# Changing a minibinder against a DUF2188 domain-containing protein

The target was the DUF2188 domain-containing protein from Microlunatus elymi.

Target sequence: MPGMIFDVVPYEGRWRVLRDGRLDSEHDTQDQATLTARQRAEANAPSEVLVHTLDGEIHSISSYRDRPFPRRPHEDQDPDQDDDQSN

Starting binder sequence: SSAGSMSLEELRRFLAEKIKEAARAEEDSERMVEILREAVEIVRRAGLLEEAPKIAQELVKEEDMEEAALAAMAMFNREVERERRRREARQ

Co-folded model of the target and the binder:
Amino acid sequence: MPGMIFDVVPYEGRWRVLRDGRLDSEHDTQDQATLTARQRAEANAPSEVLVHTLDGEIHSISSYRDRPFPRRPHEDQDPDQDDDQSN
Amino acid sequence: SSAGSMSLEELRRFLAEKIKEAARAEEDSERMVEILREAVEIVRRAGLLEEAPKIAQELVKEEDMEEAALAAMAMFNREVERERRRREARQ
């Protein structure tokens, strides 16, 4: 029922991404591993990413559903520029 | 209701055994989950849910266990989190 499971776990001073329990990649930091895991999970929905801490806790859980998301139309129908931040 | 006293040394031996058992059943993921959920229940009864995940991570690193053991450790720690959330929601 759940889709693909990605775990971000610390190992030997580095961070491993496990895809359904198999080593997918290794990274120097938790942030790098988490980014990679989330990108892969998004591409393989339905999926989850669970980020483990150095103490073995689950720091965050991200879930990605199998729902196609069409691009938004009407963007070029607006003649006014909605540029709120010009800086 | 009555939690037995389990030392951290006993917990470590217990977790090492359970993670290895689960790793050997890796091709049967339902069996892996059953082994690890039973382990979580025992750890819960011992009052060591907070200590167990760190020990599980340390065991896998220190023993250079096979890839299946890393997966079992990750699954064990997910089941611990699930159990902690269940208890908080029910109480």
């Amino acid at each position: 029922m759940p889709g693909m499971i990605f775990d971000v776990v610390p190992y030997e001073g580095r961070w491993r991404v496990l895809r359904d329990g198999r080593l997918d990649s290794e990274h120097d930091t938790q942030d790098q591993a988490t980014l990679t895991a989330r990108q892969r999970a998004e591409a393989n929905a339905p999926s989850e990413v669970l980020v483990h801490t150095l103490d073995g806790e689950i720091h965050s859980i991200s879930s990605y559903r199998d729902r196609p998301f069409p691009r938004r139309p009407h963007e070029d129908q607006d003649p006014d520029q909605d540029d709120d931040q010009s800086n | 209701s009555s939690a037995g006293s389990m030392s951290l040394e006993e917990l470590r031996r217990f977790l090492a055994e359970k993670i290895k058992e689960a790793a050997r059943a890796e091709e049967d993921s339902e069996r892996m989950v059953e082994i690890l959920r039973e382990a979580v229940e025992i750890v819960r009864r011992a009052g060591l849910l907070e200590e167990a995940p760190k020990i599980a991570q340390e065991l896998v690193k220190e023993e250079d266990m096979e890839e299946a053991a890393l997966a079992a450790m990750a699954m064990f720690n997910r089941e611990v989190e699930r159990e902690r959330r269940r208890r908080e929601a029910r109480q």

All structures and binding outcomes described here came from computational prediction, not from measurement.

## Mutant 1: P53N and N77H

Carrying P53N and N77H, the binder was predicted to fall far short of its parent, the starting design. Binder Pro53, in helix 3, had rested against target Gly56, while Asn77 in helix 4 had grazed target His52, Gly56 and Ile58. The mutant could not be placed reliably on the target. A histidine ring may have been awkward at position 77, but either change could have been responsible.

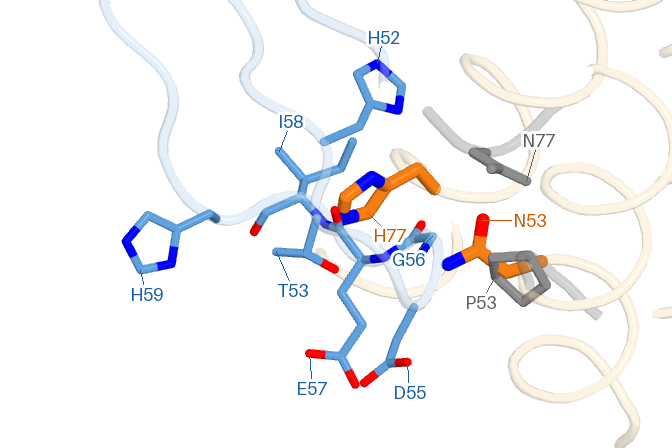
P53N and N77H laid onto the parent's pose near target His52, Gly56 and Ile58, with old side chains gray, new ones orange and target residues blue. Here and below, any dashes link polar atoms that lie close in one sampled model; the text follows the consensus of the predictions, so the two can differ.

## Mutant 2: L70A and N77S

For L70A with N77S, the prediction was a large setback. Binder Leu70, in helix 4, had lain against target Val9 and Leu18, and no dependable pose emerged for the mutant. Alanine probably left that hydrophobic patch poorly covered, although the shorter side chain at position 77 may also have mattered.

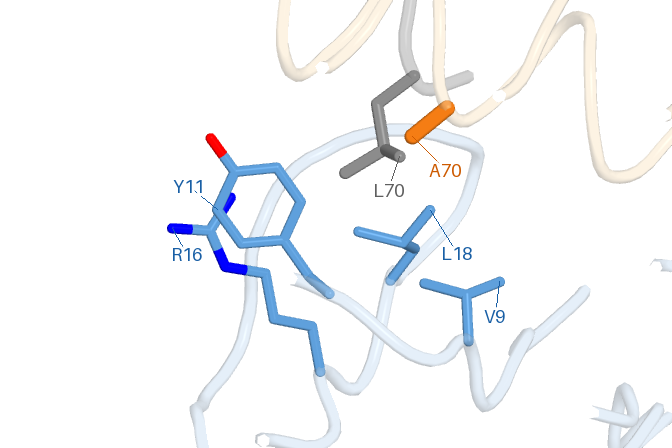
L70A beside target Val9, Tyr11, Arg16 and Leu18.

## Mutant 3: Q57T and M73Y

The Q57T and M73Y mutant was predicted to bind about as strongly as the parent. Binder Gln57, in helix 3, had touched target Pro10 and Gly56 and hydrogen-bonded to the Thr53 backbone; threonine made no lasting contact. In helix 4, Tyr73 met target Val9 as methionine had.

The pose shifted. Binder Pro53 and Lys54 let go of target Gly56 and Asp55, while binder Glu26 and Ser29 gained hydrogen bonds to target Arg22, and Met32 reached target Gly21. Gains at one target loop may have offset losses at the other. The parent was retained.

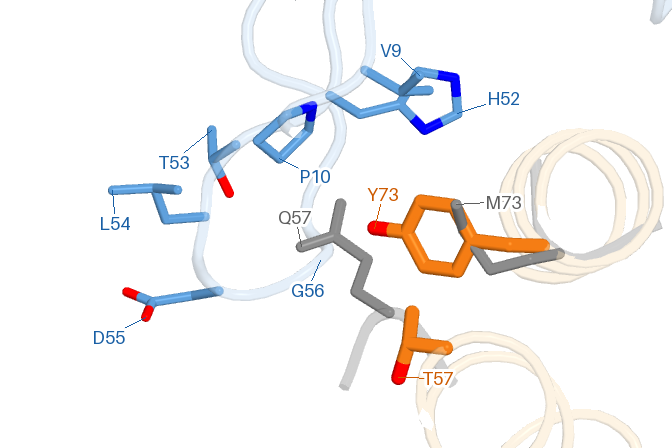
Q57T and M73Y with target Val9, Pro10, Thr53 and Gly56.

## Mutant 4: K61W and R78H

With K61W and R78H, predicted affinity sank far below the parent's. Binder Lys61, in helix 3, had leaned on target Tyr11. Arg78, in helix 4, had lain across target Ile5 and Leu50 and formed a salt bridge with Asp7. The mutant's position was uncertain. Histidine, shorter and mostly uncharged, probably could not replace arginine, though bulky tryptophan may have contributed too.

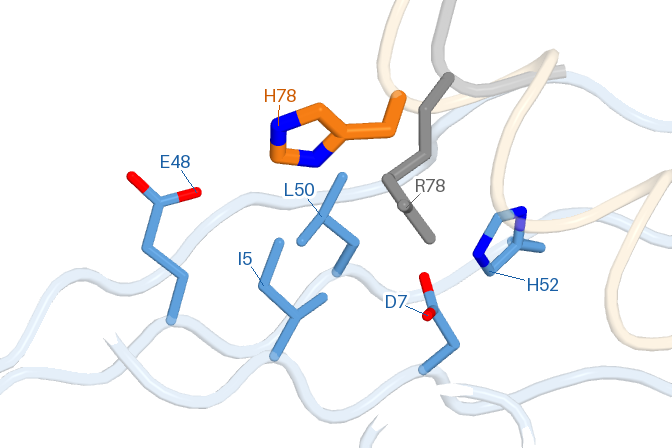
R78H beside target Ile5, Asp7 and Leu50.

## Mutant 5: K54Y and N77L

Once K54Y and N77L were present, the binder's hold was expected to loosen greatly. Binder Lys54, in helix 3, had touched target Asp55 and shared a backbone hydrogen bond with it. No trustworthy complex was obtained. Tyrosine removed a positive charge near that aspartate, and leucine removed a polar group near target His52; either loss might have mattered.

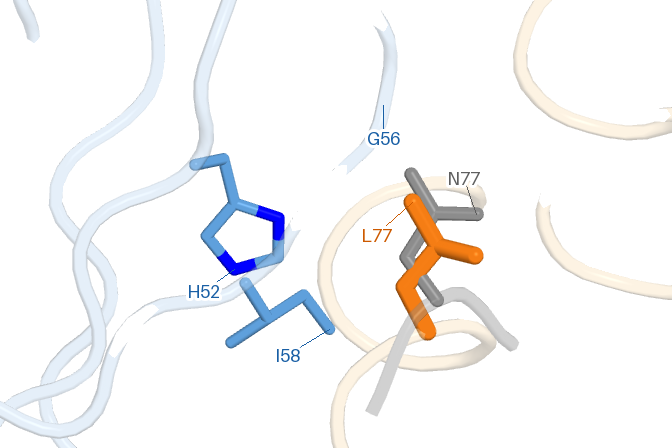
N77L beside target His52, Gly56 and Ile58.

## Mutant 6: E51Q and P53S

The binder bearing E51Q and P53S was predicted to outperform the parent. Position 51, in helix 3, had no persistent target contact before or after, and Ser53 gave up proline's contact with target Gly56.

Other contacts rearranged. Binder Lys54 lost its backbone bond to target Asp55, and Gln57 left target Thr53 and Gly56 to hydrogen-bond with the Asp55 backbone. Binder Asn77 now sat against target His52 and hydrogen-bonded to it. The gain may have come from this reseating, though neither change could be credited alone. Both were carried forward in the new parent.

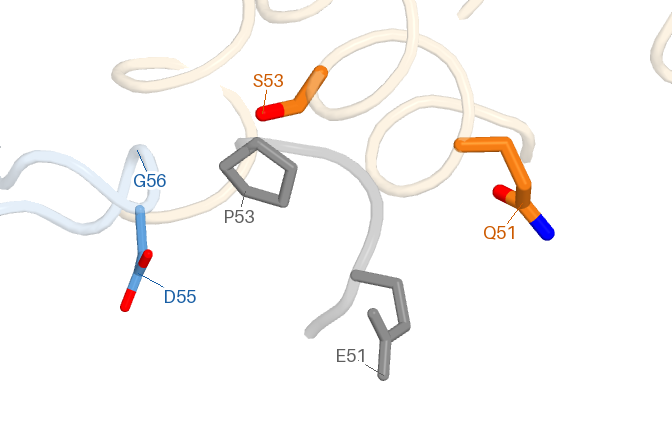
P53S and E51Q with target Asp55 and Gly56.

## Mutant 7: S29Q and R85A

S29Q with R85A amounted to a predicted setback. Binder Ser29, in a loop, had touched and hydrogen-bonded to target Arg22. The longer glutamine still touched Arg22 but bonded to the target's Asp20 backbone instead. In helix 4, Ala85 lost arginine's faint contact with target Ile61. The new bond apparently did not make up for what was given up.

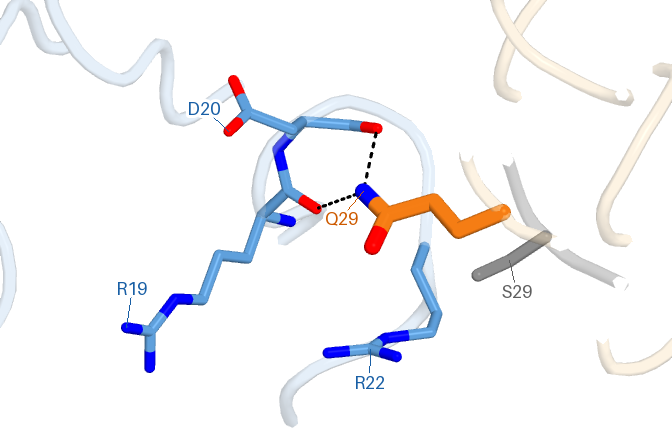
S29Q beside target Arg19, Asp20 and Arg22.

## Mutant 8: A71Y and E81P

The A71Y and E81P mutant was predicted to bind far less strongly than the parent. In binder helix 4, Ala71 had nestled against target Gly21, and Glu81 against target Ile58. No reliable pose was found. Tyrosine may have crowded the close approach to glycine, while proline, lacking a backbone NH, may have disrupted the helix.

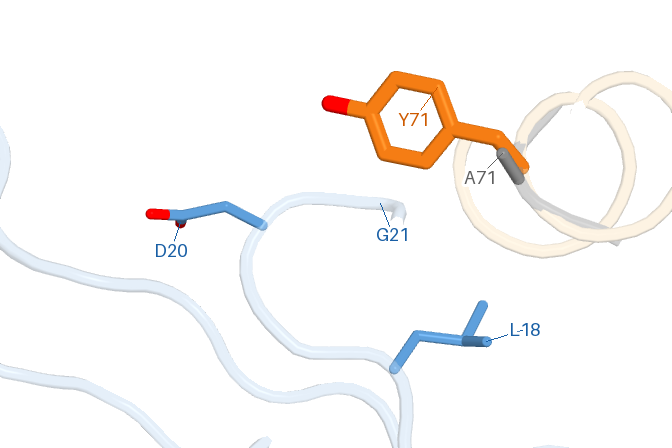
A71Y beside target Leu18, Asp20 and Gly21.

## Mutant 9: S29A and V33I

With S29A and V33I, computed affinity dropped far below the parent's. Binder Ala29 lost serine's hydrogen bond and contact with target Arg22, and Ile33, in helix 2, lost valine's light touch on target Asp20.

Helix 3 regained contacts with target Pro10, Asp55 and Gly56, but hydrogen bonds from binder Gln57, Glu67 and Asn77 to target Asp55, Leu23 and His52, respectively, disappeared. Both replacements of Ser29 had lost the Arg22 bond, suggesting that it helped to seat this parent, although neither was tested alone.

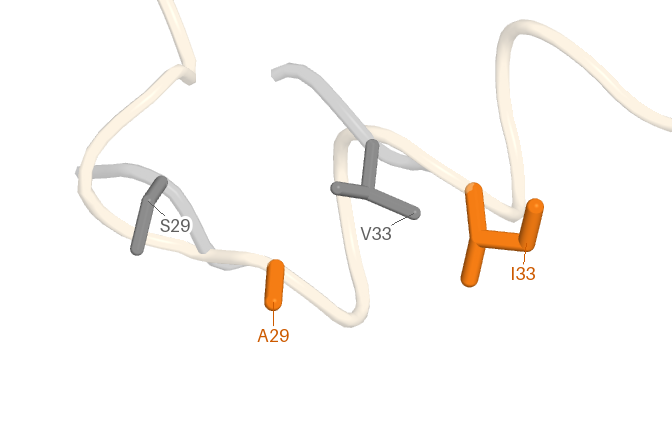
S29A and V33I, with the old binder laid onto the new pose and no target residue near enough to draw.

## Mutant 10: A52G and Q57N

Given A52G and Q57N, the binder's grip was expected to slacken sharply. Binder position 52 stayed out of steady contact, and Asn57 hydrogen-bonded to the backbone of target Leu54 in place of Asp55. That small difference hardly explained the result, especially since Q57T had been tolerated in an earlier background. Flexible glycine may have destabilized helix 3.

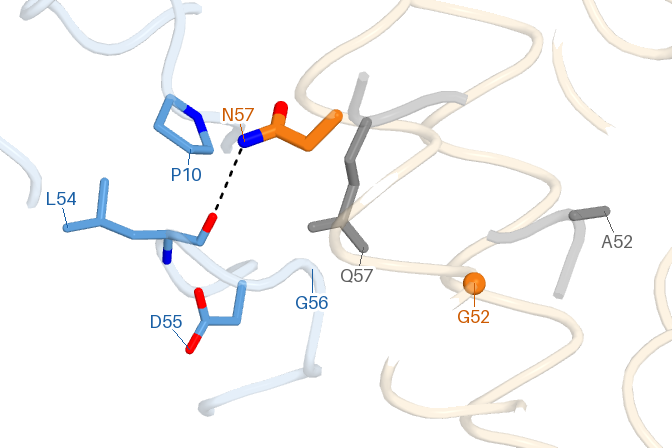
Q57N and A52G with target Pro10, Leu54, Asp55 and Gly56.

## Mutant 11: A23G and R82Y

With A23G and R82Y, the binder was predicted to surpass the parent. Binder position 23, in helix 1, made no regular target contact either way. Arg82, in helix 4, had made none either, but Tyr82 hydrogen-bonded to target Glu48. The rigid ring may have presented its hydroxyl to the carboxylate more consistently than flexible arginine presented its charge. That was a plausible source of the gain, though A23G was not tested separately. Both changes entered the parent.

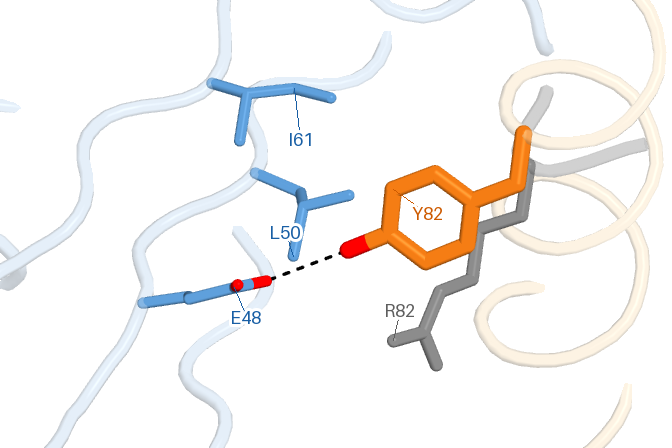
R82Y beside target Glu48, Leu50 and Ile61.

## Mutant 12: A71R and E81K

The forecast for A71R with E81K was a large setback. Binder Arg71 kept alanine's contact with target Gly21, hydrogen-bonded to its backbone and reached target Arg22. Lys81 kept the contact with target Ile58 and added Ile61.

Elsewhere, however, binder Met32 lost target Arg22, and Glu66 lost its contact and hydrogen bond with target Tyr11. As with tyrosine, a large side chain at position 71 may have disturbed the fit, here also putting positive charge beside Arg22.

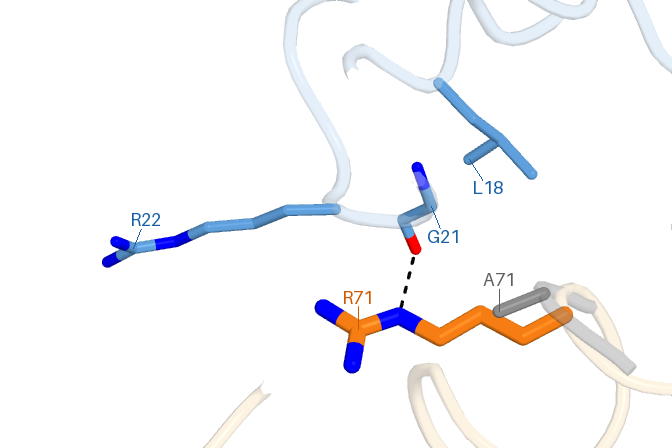
A71R beside target Leu18, Gly21 and Arg22.

## Mutant 13: E67L and L70E

The E67L and L70E mutant was expected to bind much less strongly than the parent. Binder Glu67, in helix 4, had formed a salt bridge with target Arg22 and a hydrogen bond to the Leu23 backbone. Leucine could make neither and only brushed target Gly21 and Leu23. Binder Glu70 gained a salt bridge with target Arg16 but lost the contact that Leu70 by then made with Tyr11.

Binder Met32, Gln57 and Val60 also lost contacts with target Arg22, Asp55 and Tyr11, respectively. The new ion pair apparently could not replace the lost polar and hydrophobic contacts.

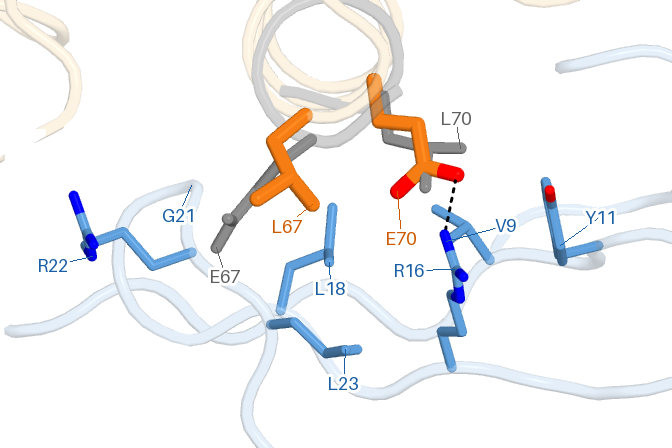
L70E and E67L with target Tyr11, Arg16, Arg22 and Leu23.

## Mutant 14: Q57S and A74N

With Q57S and A74N, modelled affinity fell far beneath the parent's. Binder Gln57 had bonded to the target's Asp55 backbone, and Ala74, in helix 4, had fitted against target Asp7. The mutant had no convincing placement. Asparagine may have been too large where the helix lay close to the target's strands, although the serine's role remained unresolved.

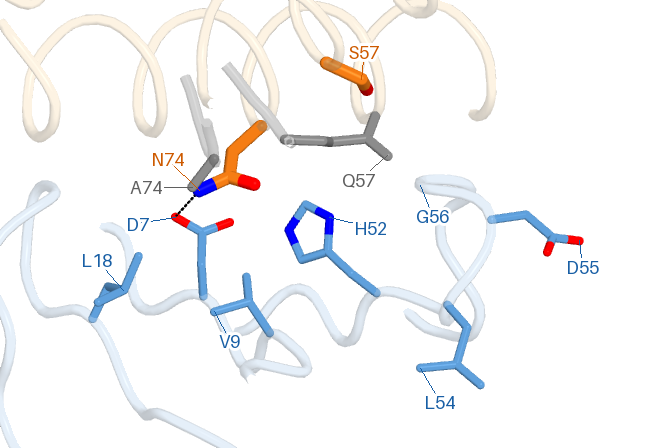
A74N and Q57S with target Asp7, Val9, His52 and Asp55.

## Mutant 15: S2L and M65D

With S2L and M65D in place, the binder's hold was predicted to tighten. Both positions lay in binder loops, and neither engaged the target consistently before or after. Binder Met32 gained a contact with target Gly21, but the contacts offered little further explanation. Asp65, just ahead of helix 4, might have stabilized the start of that helix, as aspartate often does. Both changes were kept in the new parent.

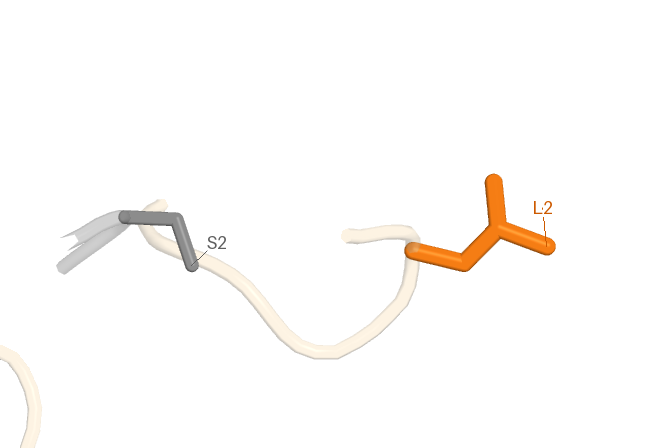
S2L, with the old binder laid onto the new pose and no target residue close enough to show.

## Mutant 16: E67K and N77D

Carrying E67K and N77D, the binder was predicted to trail the parent by a wide margin. Binder Lys67 lost glutamate's salt bridge with target Arg22 and its bond to the Leu23 backbone, merely skimming Gly21 and Leu23. Binder Glu26 and Met32 also lost Arg22, perhaps because the reversed charge repelled it.

Binder Asp77 still touched target His52 and Gly56, but lacked asparagine's hydrogen bonds to His52 and the Gly56 backbone. Aspartate has a similar shape but no side-chain NH2 to donate a bond.

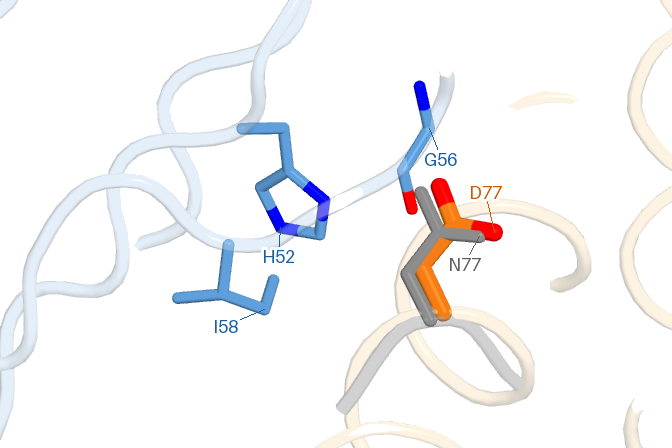
N77D beside target His52, Gly56 and Ile58.

## Mutant 17: E26I and R78F

E26I with R78F came out as a large predicted setback. The backbone of binder Glu26, in a loop, had hydrogen-bonded to target Arg22, and Arg78 had rested on target Ile5 and Leu50. The mutant could not be positioned with confidence. Branched isoleucine may have altered the loop, while phenylalanine, like histidine earlier, may have fitted less well than arginine's flexible chain.

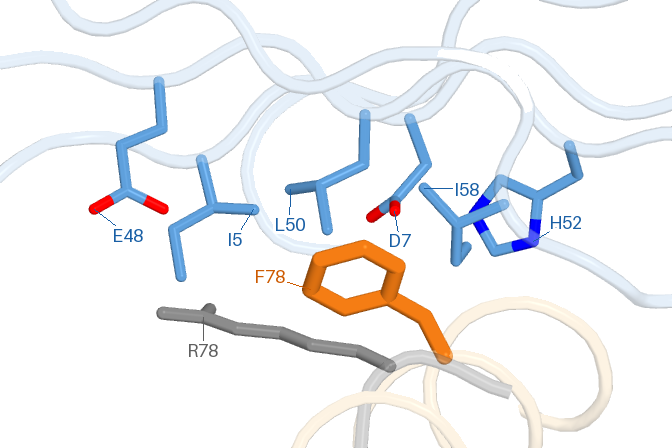
R78F laid onto the parent's pose beside target Ile5, Asp7 and Leu50.

## The resulting design

The best design was mutant 15, which had accumulated S2L, A23G, E51Q, P53S, M65D and R82Y. It was predicted to bind far better than the starting design, and its interface was modelled with confidence.

Final binder sequence: SLAGSMSLEELRRFLAEKIKEAGRAEEDSERMVEILREAVEIVRRAGLLEQASKIAQELVKEEDDEEAALAAMAMFNREVEYERRRREARQ

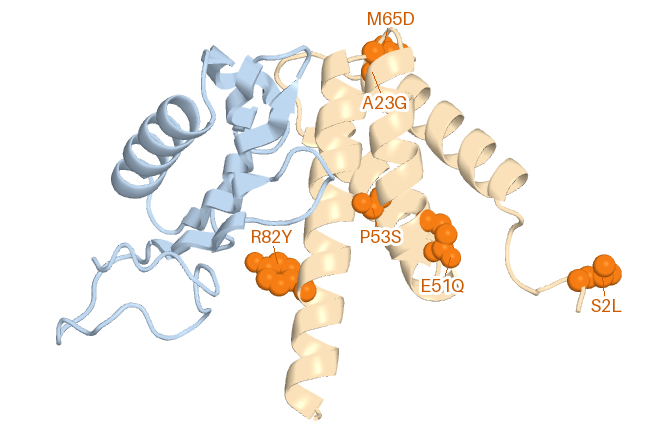
The whole final complex, with the target pale blue, the binder pale orange and side chains that differ from the start as orange spheres.

## What this target wants from a binder

The predictions favored a helix laid along the target's strands and neighboring loops. Binder helix 4 supplied most of the interface, with hydrophobic Leu70 against target Tyr11 and Arg16, Met73 against Val9, and small alanines at 71 and 74 facing Gly21 and Asp7. The long side chains of binder Arg78, Glu81 and Arg85 covered target Ile5 and Leu50, Ile58, and Ile61, respectively.

Favored polar groups had specific partners. Binder Glu66 paired with target Arg16 and Tyr11, and Glu67 with Arg22 and the Leu23 backbone. The amide of binder Asn77 suited target His52 and Gly56, and the Tyr82 hydroxyl reached Glu48. Outside helix 4, binder Met32 and the Glu26 backbone held the target's Arg22 region, while Val60 touched Tyr11.

Because changes came in pairs, the cautions remained inferences. The predictions argued against enlarging binder positions 71 or 74, shrinking or charging Leu70, removing the acid at 67, replacing Asn77, putting a ring at 78, or placing proline within helix 4. They favored preserving this arrangement as a whole, since a new contact at one position could come with losses elsewhere.